# Side-chain swaps in a minibinder against a DUF924 protein

A phenylalanine, with tryptophans and several arginines nearby, marks the modeled binding site on the target, a DUF924 domain-containing protein from Synechococcales. The structures and the effect of every swap were inferred from computer predictions, not measured.

Target sequence: MLHPQTNTDPIGAKAVLHFWFEDCRPWQWFRQRDAFDALIRARFGVLVASALAGQLASWEQESDQALALVLLLDQFTRQVYRGKPQAYSGDVHALALSQRALANGWIKAEPQRVRRQFWLMPMLHSENAAVVEQAIPLLERFADSGTADVARANLMELQRHGHYRRRRQR

Starting binder: MSSLFDDDEDSIYSEEESDKLDEKLEELYQIAKEMKKNGEDFEDTIEEMAEEIKKEFPSVSLTIMINIWLNIEYND

Predicted structure:
Amino acid sequence: MLHPQTNTDPIGAKAVLHFWFEDCRPWQWFRQRDAFDALIRARFGVLVASALAGQLASWEQESDQALALVLLLDQFTRQVYRGKPQAYSGDVHALALSQRALANGWIKAEPQRVRRQFWLMPMLHSENAAVVEQAIPLLERFADSGTADVARANLMELQRHGHYRRRRQR
Amino acid sequence: MSSLFDDDEDSIYSEEESDKLDEKLEELYQIAKEMKKNGEDFEDTIEEMAEEIKKEFPSVSLTIMINIWLNIEYND
């Protein structure tokens, strides 16, 4: 019988945040490198699987822990499951966390712009055009105009095609 | 049709080309950090170096450059 290890380990949230914001270089966040994917898979693959299985619900109650959960669901999942549909399977959950953080004032209260950027990334990643459209002014206010421009490009693709074609390999 | 935060952003470069890009990004990052540490205005230097990188690597995301600048500004 398995115990849900994920409900009792806030130290894992600190490790996720430290790795992403302290150990990584910014260009590692948005590039495809096999060695980086392999490192994330080896170190965080179990946590990613736990996040996708809904086993880290206790992390949702505190701002830093919830941001770490967003990273697992929205970012690390894309590294661990690159090229597979599982890469996007955390998106609905990550979006809900992002929107809740916005409503709770957690994004406004976050002093670091790069952390606000990653709070809002699930909205930018949504295939719901209304969500992406809502994200644009939030990214201008809380992140930066370059990230908002990515959201604008995403919105245009959704308006033209109804979905992001890169995620559909057939 | 572009998405700077999708998972195949710069997949057209070989591993060797990607290693060279990483070296140039590291150089840019360290120069900007040193200039910021010294209280120097580094914005023009970042723009010039970014333009030189783009000449060699035209598919490099503009968002990568902005995040380097933001990281230097807010994490030092």

The 76-residue binder met the target through its N-terminal loop and helices 1 and 3. Each variant carried swaps in the current lead, the best binder so far.

## Aspartate 6 to tyrosine, leucine 21 to aspartate

As modeled, this pair appeared to impair binding. Neither new residue held a steady contact, and helix 1 lost its leucine packing against target Arg31. The binder shifted, separating its Phe5 from target Phe30.

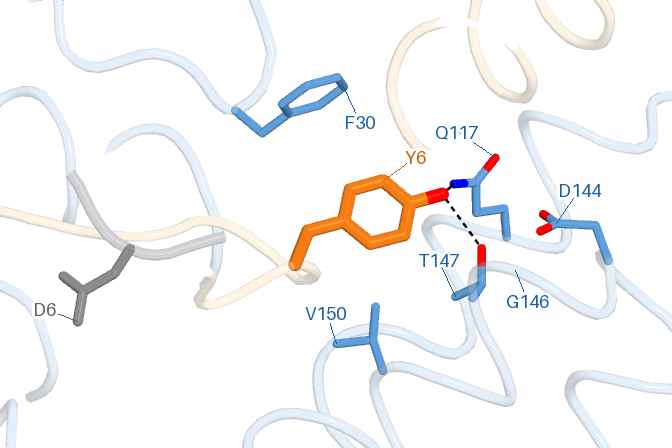
Aspartate 6 to tyrosine, with the old side chain gray, the new one orange and target residues, including Phe30 and Val150, blue. Dashes in these pictures mark polar contacts in a single prediction; the text counts only contacts that most of the models share.

## Phenylalanine 5 to leucine, aspartate 22 to tyrosine

For this variant, predicted binding deteriorated sharply. Binder Phe5 had nestled among target Phe30, Met121, Leu124, Thr147 and Val150, while binder Asp22 formed salt bridges with target Arg31 and Arg33. Either loss could have mattered, but the variant could not be placed reliably.

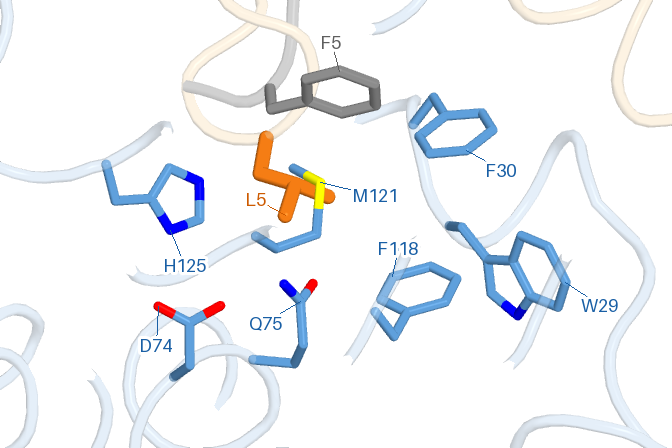
Phenylalanine 5 to leucine, with target Phe30, Met121 and His125.

## Glutamate 9 to methionine, leucine 25 to alanine

For computed binding, these swaps were detrimental. Binder Ala25 still met target Trp27, though the smaller side chain presumably covered less of the ring. In the binder's loop, Met9 found no steady partner, and Phe5 lost its backbone hydrogen bond to target His125.

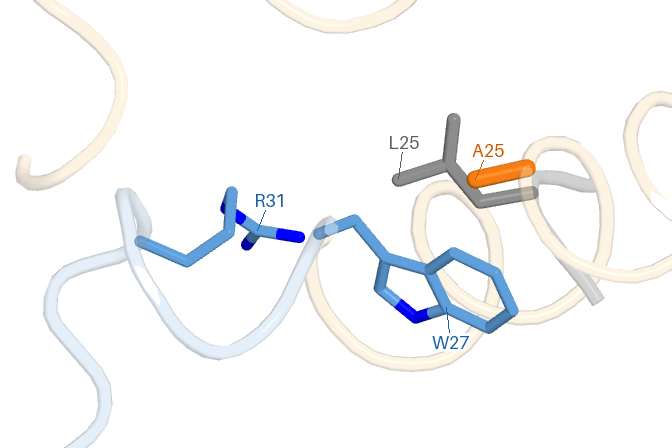
Leucine 25 to alanine, with target Trp27 and Arg31.

## Aspartate 6 to tryptophan, aspartate 8 to methionine

The prediction suggested no real difference in affinity. In a shifted pose, binder Trp6 reached target Phe30, Met121 and Val150, while position 8 lost its salt bridge to target Arg166. Gains and losses may have canceled.

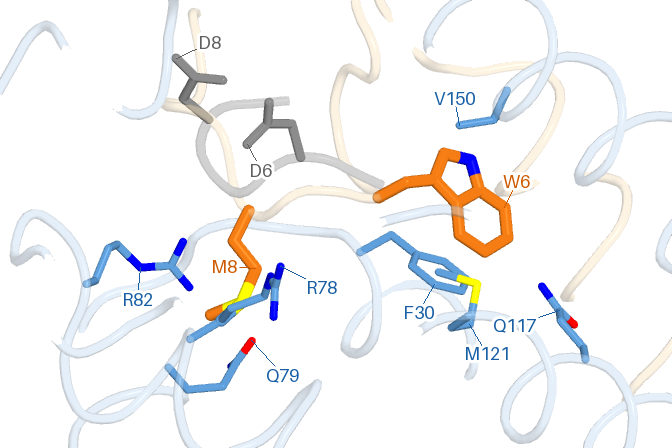
Aspartate 6 to tryptophan and aspartate 8 to methionine, with target Phe30, Met121 and Val150.

## Serine 3 to aspartate, tyrosine 29 to glutamate

These added acids appeared to weaken modeled binding. Binder Glu29 traded aromatic packing for a salt bridge to target Arg25 and a hydrogen bond to target Trp27, while position 3 lost its hydrogen bond to target Asn154. The starting design remained the current lead.

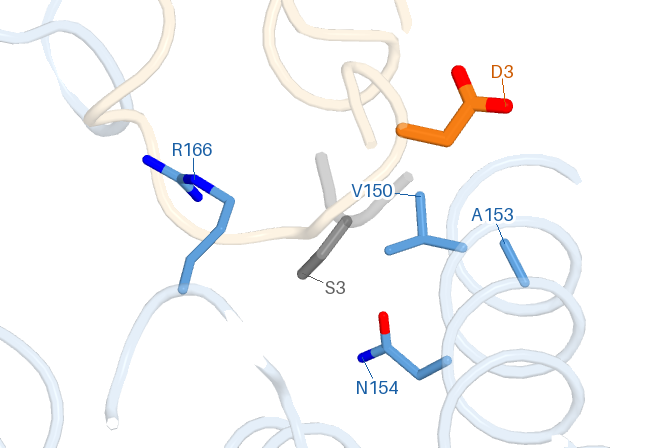
Serine 3 to aspartate, with target Val150 and Asn154.

## Aspartate 10 to alanine, asparagine 67 to glutamine

For this variant, predicted binding improved, making it the current lead. On helix 3, binder Gln67 retained the packing against target Phe30 and the hydrogen bond to target Gln117. Position 10 gave up its salt bridge to target Arg31. The pose shifted, bringing binder Asp6 against target Arg167 and binder Asp8 against target Phe30 and Arg31, which may explain the gain.

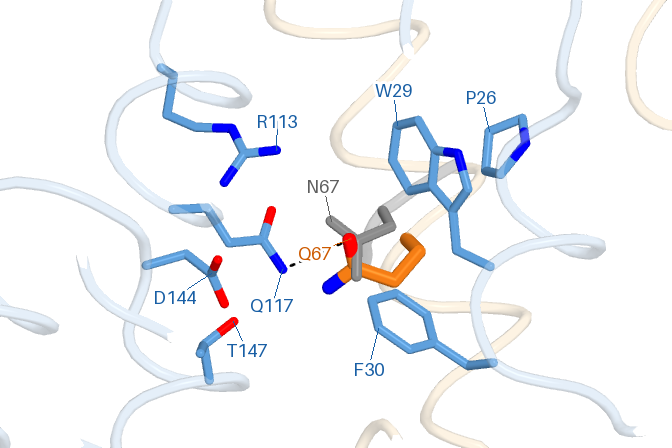
Asparagine 67 to glutamine, with target Phe30 and Gln117.

## Methionine 1 to isoleucine, aspartate 8 to isoleucine

For computed binding, these loop swaps were neutral and were not kept. Both isoleucines only grazed the target, and position 8 lost a salt bridge to target Arg82. The contacts did not explain this tolerance.

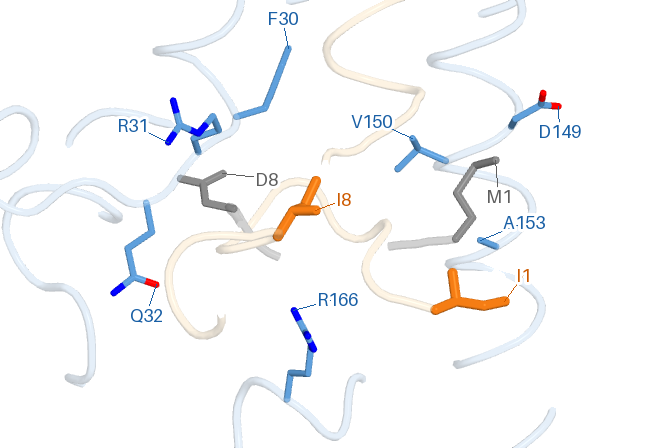
Methionine 1 and aspartate 8 to isoleucine, with target Phe30, Ala153 and Arg166.

## Aspartates 6 and 8 to asparagine, alanine 10 to leucine, aspartate 22 to serine

The prediction pointed to a large loss in affinity, with no dependable pose. The removed acids had paired with target Arg31, Arg33, Arg78, Arg82, Arg166 and Arg167. Neutralizing them together probably spoiled the charge match.

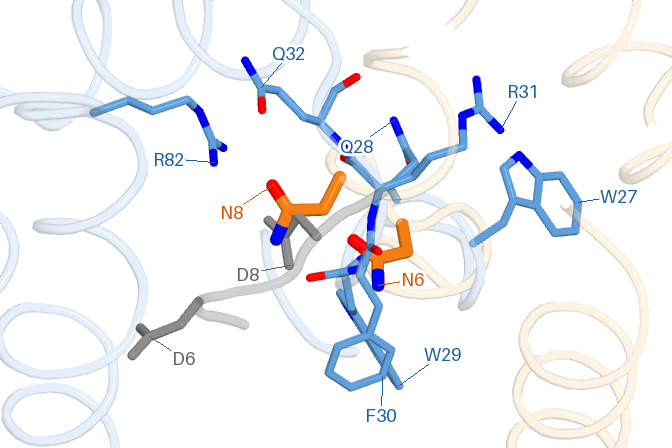
Aspartates 6 and 8 to asparagine, overlaid on the earlier pose with target Arg31 and Arg82.

## Phenylalanine 5 to leucine, aspartate 6 to glutamate

As modeled, this combination appeared to impair binding. Binder Leu5 touched target Leu124, but binder Glu6 failed to keep the aspartate's salt bridges to target Arg78, Arg166 and Arg167. Binder Asp76 also parted from target Arg113.

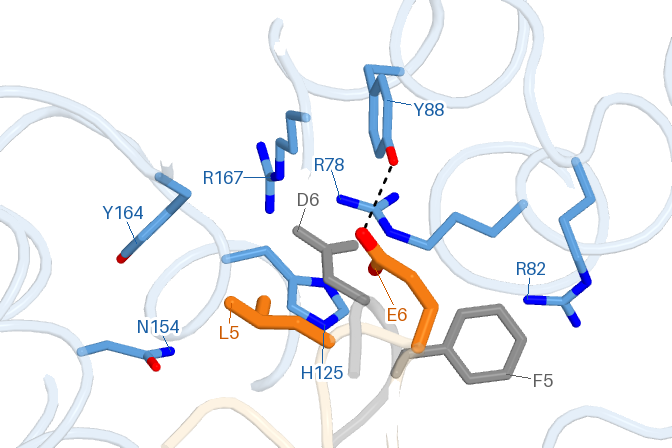
Phenylalanine 5 to leucine and aspartate 6 to glutamate, with target Arg78, His125 and Arg167.

## Aspartate 6 to glutamate, threonine 63 to phenylalanine

For this variant, predicted binding improved, and both swaps were carried forward. Binder Phe63 lay against target Phe30, Gly146 and Val150, where threonine had made no steady contact. Binder Glu6 bridged only to target Arg166. Since that glutamate also appeared in the preceding, poorer variant, the new ring was the likelier contributor, though it was not tested alone.

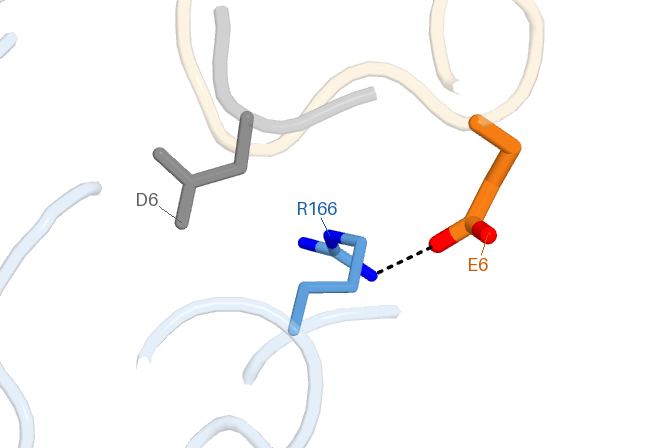
Aspartate 6 to glutamate, with target Arg166.

## Glutamate 6 to glutamine, glutamine 30 to lysine

For computed binding, this pair was neutral. Binder Lys30, like the glutamine before it, only brushed target Arg25. Position 6 lost its salt bridge to target Arg166, which therefore seemed dispensable.

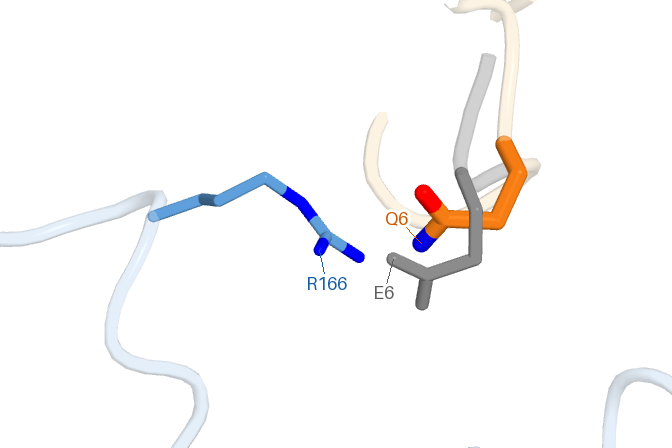
Glutamate 6 to glutamine, with target Arg166.

## Leucine 4 to tryptophan, glutamate 15 to proline

Expected affinity hardly differed, and the current lead stood. Position 4 exchanged target Tyr164 for Val150. Position 15 lost its salt bridge to target Arg33, perhaps offset by a new one between binder Glu9 and target Arg31.

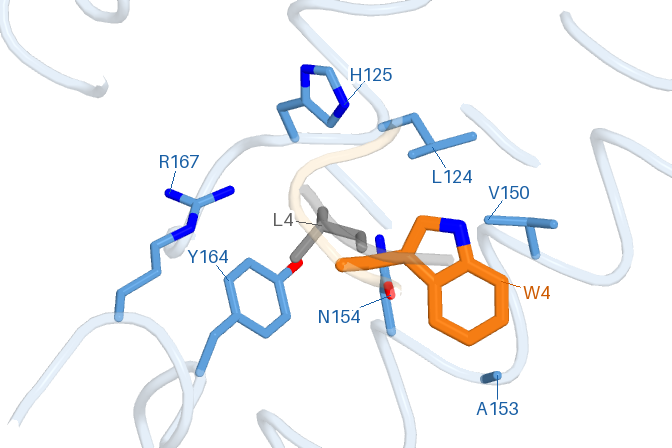
Leucine 4 to tryptophan, with target Val150 and Tyr164.

## Glutamate 26 to leucine, phenylalanine 63 to valine

These swaps appeared to impair modeled binding severely. Binder Leu26 still met target Trp27 but could not form the salt bridge to target Arg25. Binder Val63 scarcely reached target Val150, suggesting it was too short to replace the ring.

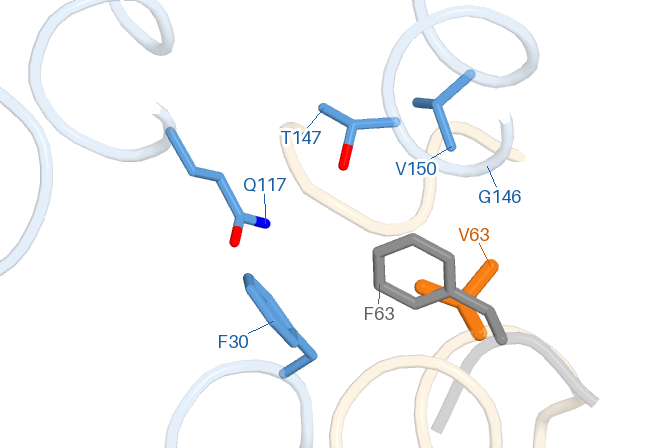
Phenylalanine 63 to valine, with target Phe30, Gly146 and Val150.

## Phenylalanine 5 to glutamine, serine 18 to asparagine, tryptophan 69 to phenylalanine, tyrosine 74 to glutamate

For this variant, predicted binding improved, and all four swaps were kept. Binder Gln5 stayed against target Phe30 while hydrogen bonding to target Gln75, His125 and the Trp29 backbone, suggesting that this partly nonpolar site also suited an amide. Binder Asn18 added hydrogen bonds to target Arg31 and Arg33, and binder Glu74 added a salt bridge to target Arg113. Position 69 remained without a steady partner. No swap's contribution was isolated.

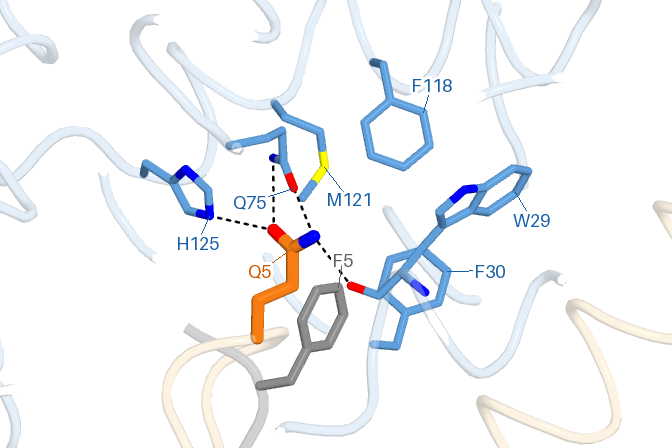
Phenylalanine 5 to glutamine, with target Trp29, Phe30, Gln75 and His125.

## Alanine 10 to isoleucine, aspartate 22 to glutamate

For computed binding, these swaps were neutral. Binder Ile10 reached target Arg166, and binder Glu22 preserved the salt bridges to target Arg31 and Arg33. Charge at position 22 apparently mattered more than length.

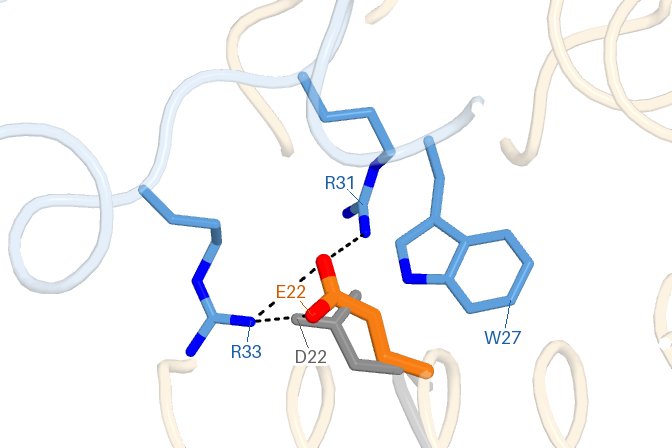
Aspartate 22 to glutamate, with target Trp27, Arg31 and Arg33.

## Isoleucine 64 to phenylalanine, glutamate 74 to tryptophan

The prediction indicated a steep loss in affinity. Binder Trp74 lost hold of target Arg113, and binder Phe64 kept target Trp27 but exchanged Phe30 for Arg31 as the pose shifted. Lost charge, added bulk or both could have been responsible.

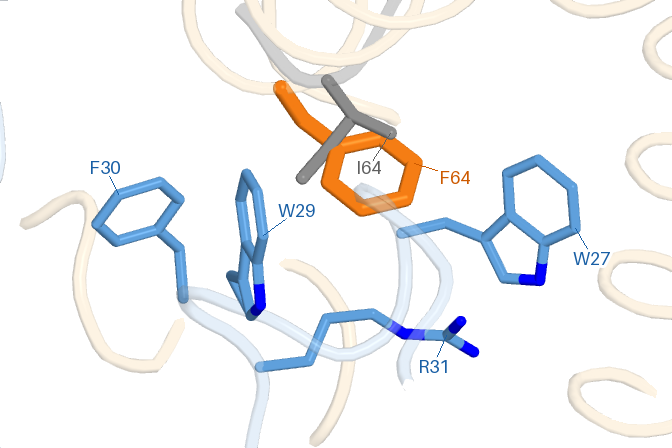
Isoleucine 64 to phenylalanine, with target Trp27, Phe30 and Arg31.

## Alanine 10 to serine, serine 59 to leucine

As modeled, this pair appeared to leave binding unaffected. Binder Ser10 gained a hydrogen bond to the backbone of target Gln32, perhaps merely replacing one to water. Position 59 had no steady contact before or after.

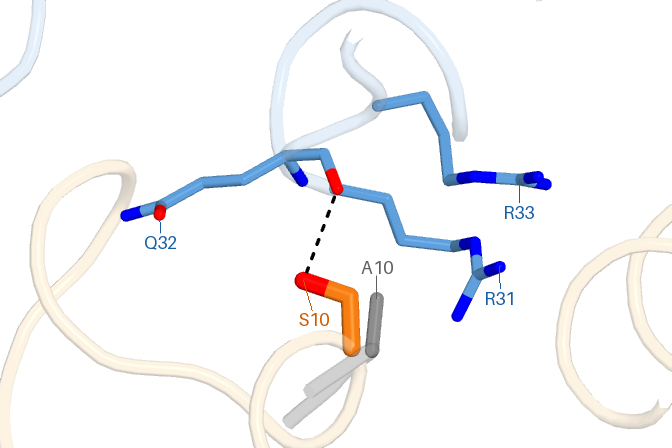
Alanine 10 to serine, with target Arg31, Gln32 and Arg33.

## Glutamate 34 to lysine, isoleucine 66 to phenylalanine

For this variant, predicted binding persisted essentially unchanged. Binder Lys34 did not engage the target. Binder Phe66 gained packing against target Asp144 and Gly146, which may have offered the ring little nonpolar surface.

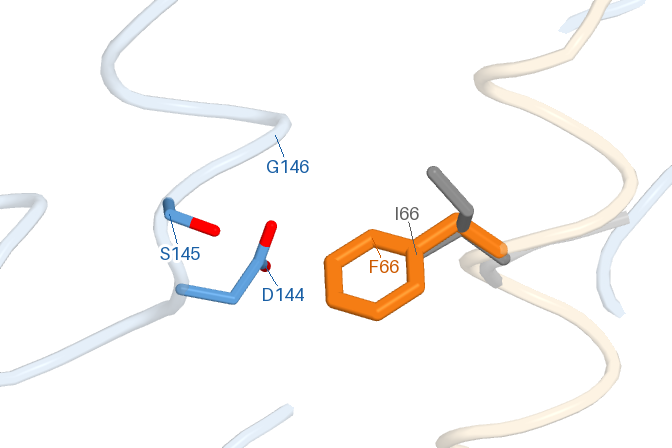
Isoleucine 66 to phenylalanine, with target Asp144, Ser145 and Gly146.

## What the predictions favored

The best design, predicted to bind far better than the start, combined Gln5, Glu6, Ala10, Asn18, Phe63, Gln67, Phe69 and Glu74.

Final binder: MSSLQEDDEASIYSEEENDKLDEKLEELYQIAKEMKKNGEDFEDTIEEMAEEIKKEFPSVSLFIMIQIFLNIEEND

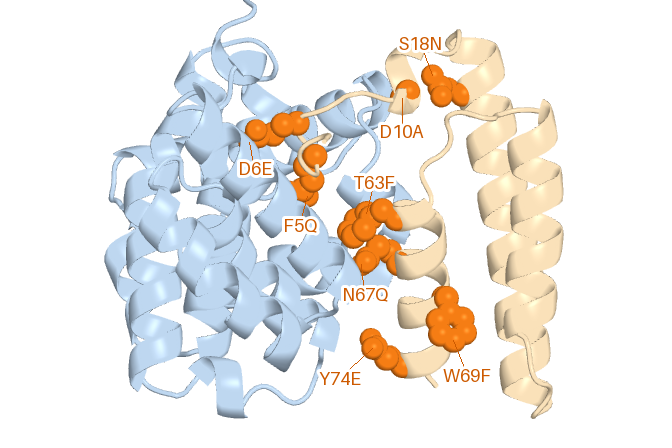
The final complex, with the target pale blue, the binder pale orange and side chains changed from the start as orange spheres.

Because swaps came in groups, individual preferences remained inferences. The predictions favored nonpolar cover for target Trp27, Phe30 and Val150, supplied by binder Leu4, Leu25, Tyr29, Ile64, Ile68 and an aromatic ring at 63. Amides at binder positions 5, 18 and 67 provided hydrogen bonds. Acids at binder positions 22, 26 and 74 matched the target's Arg31 and Arg33 pair, Arg25 and Arg113, respectively.

The predictions disfavored variants that stripped those acids, shrank binder positions 25 or 63, enlarged 64, put leucine at 5, or replaced the packing residues at 21 or 29 with acids. Overall, they favored a binder that covered the target's aromatic rings and paired with its arginines without sacrificing one for the other.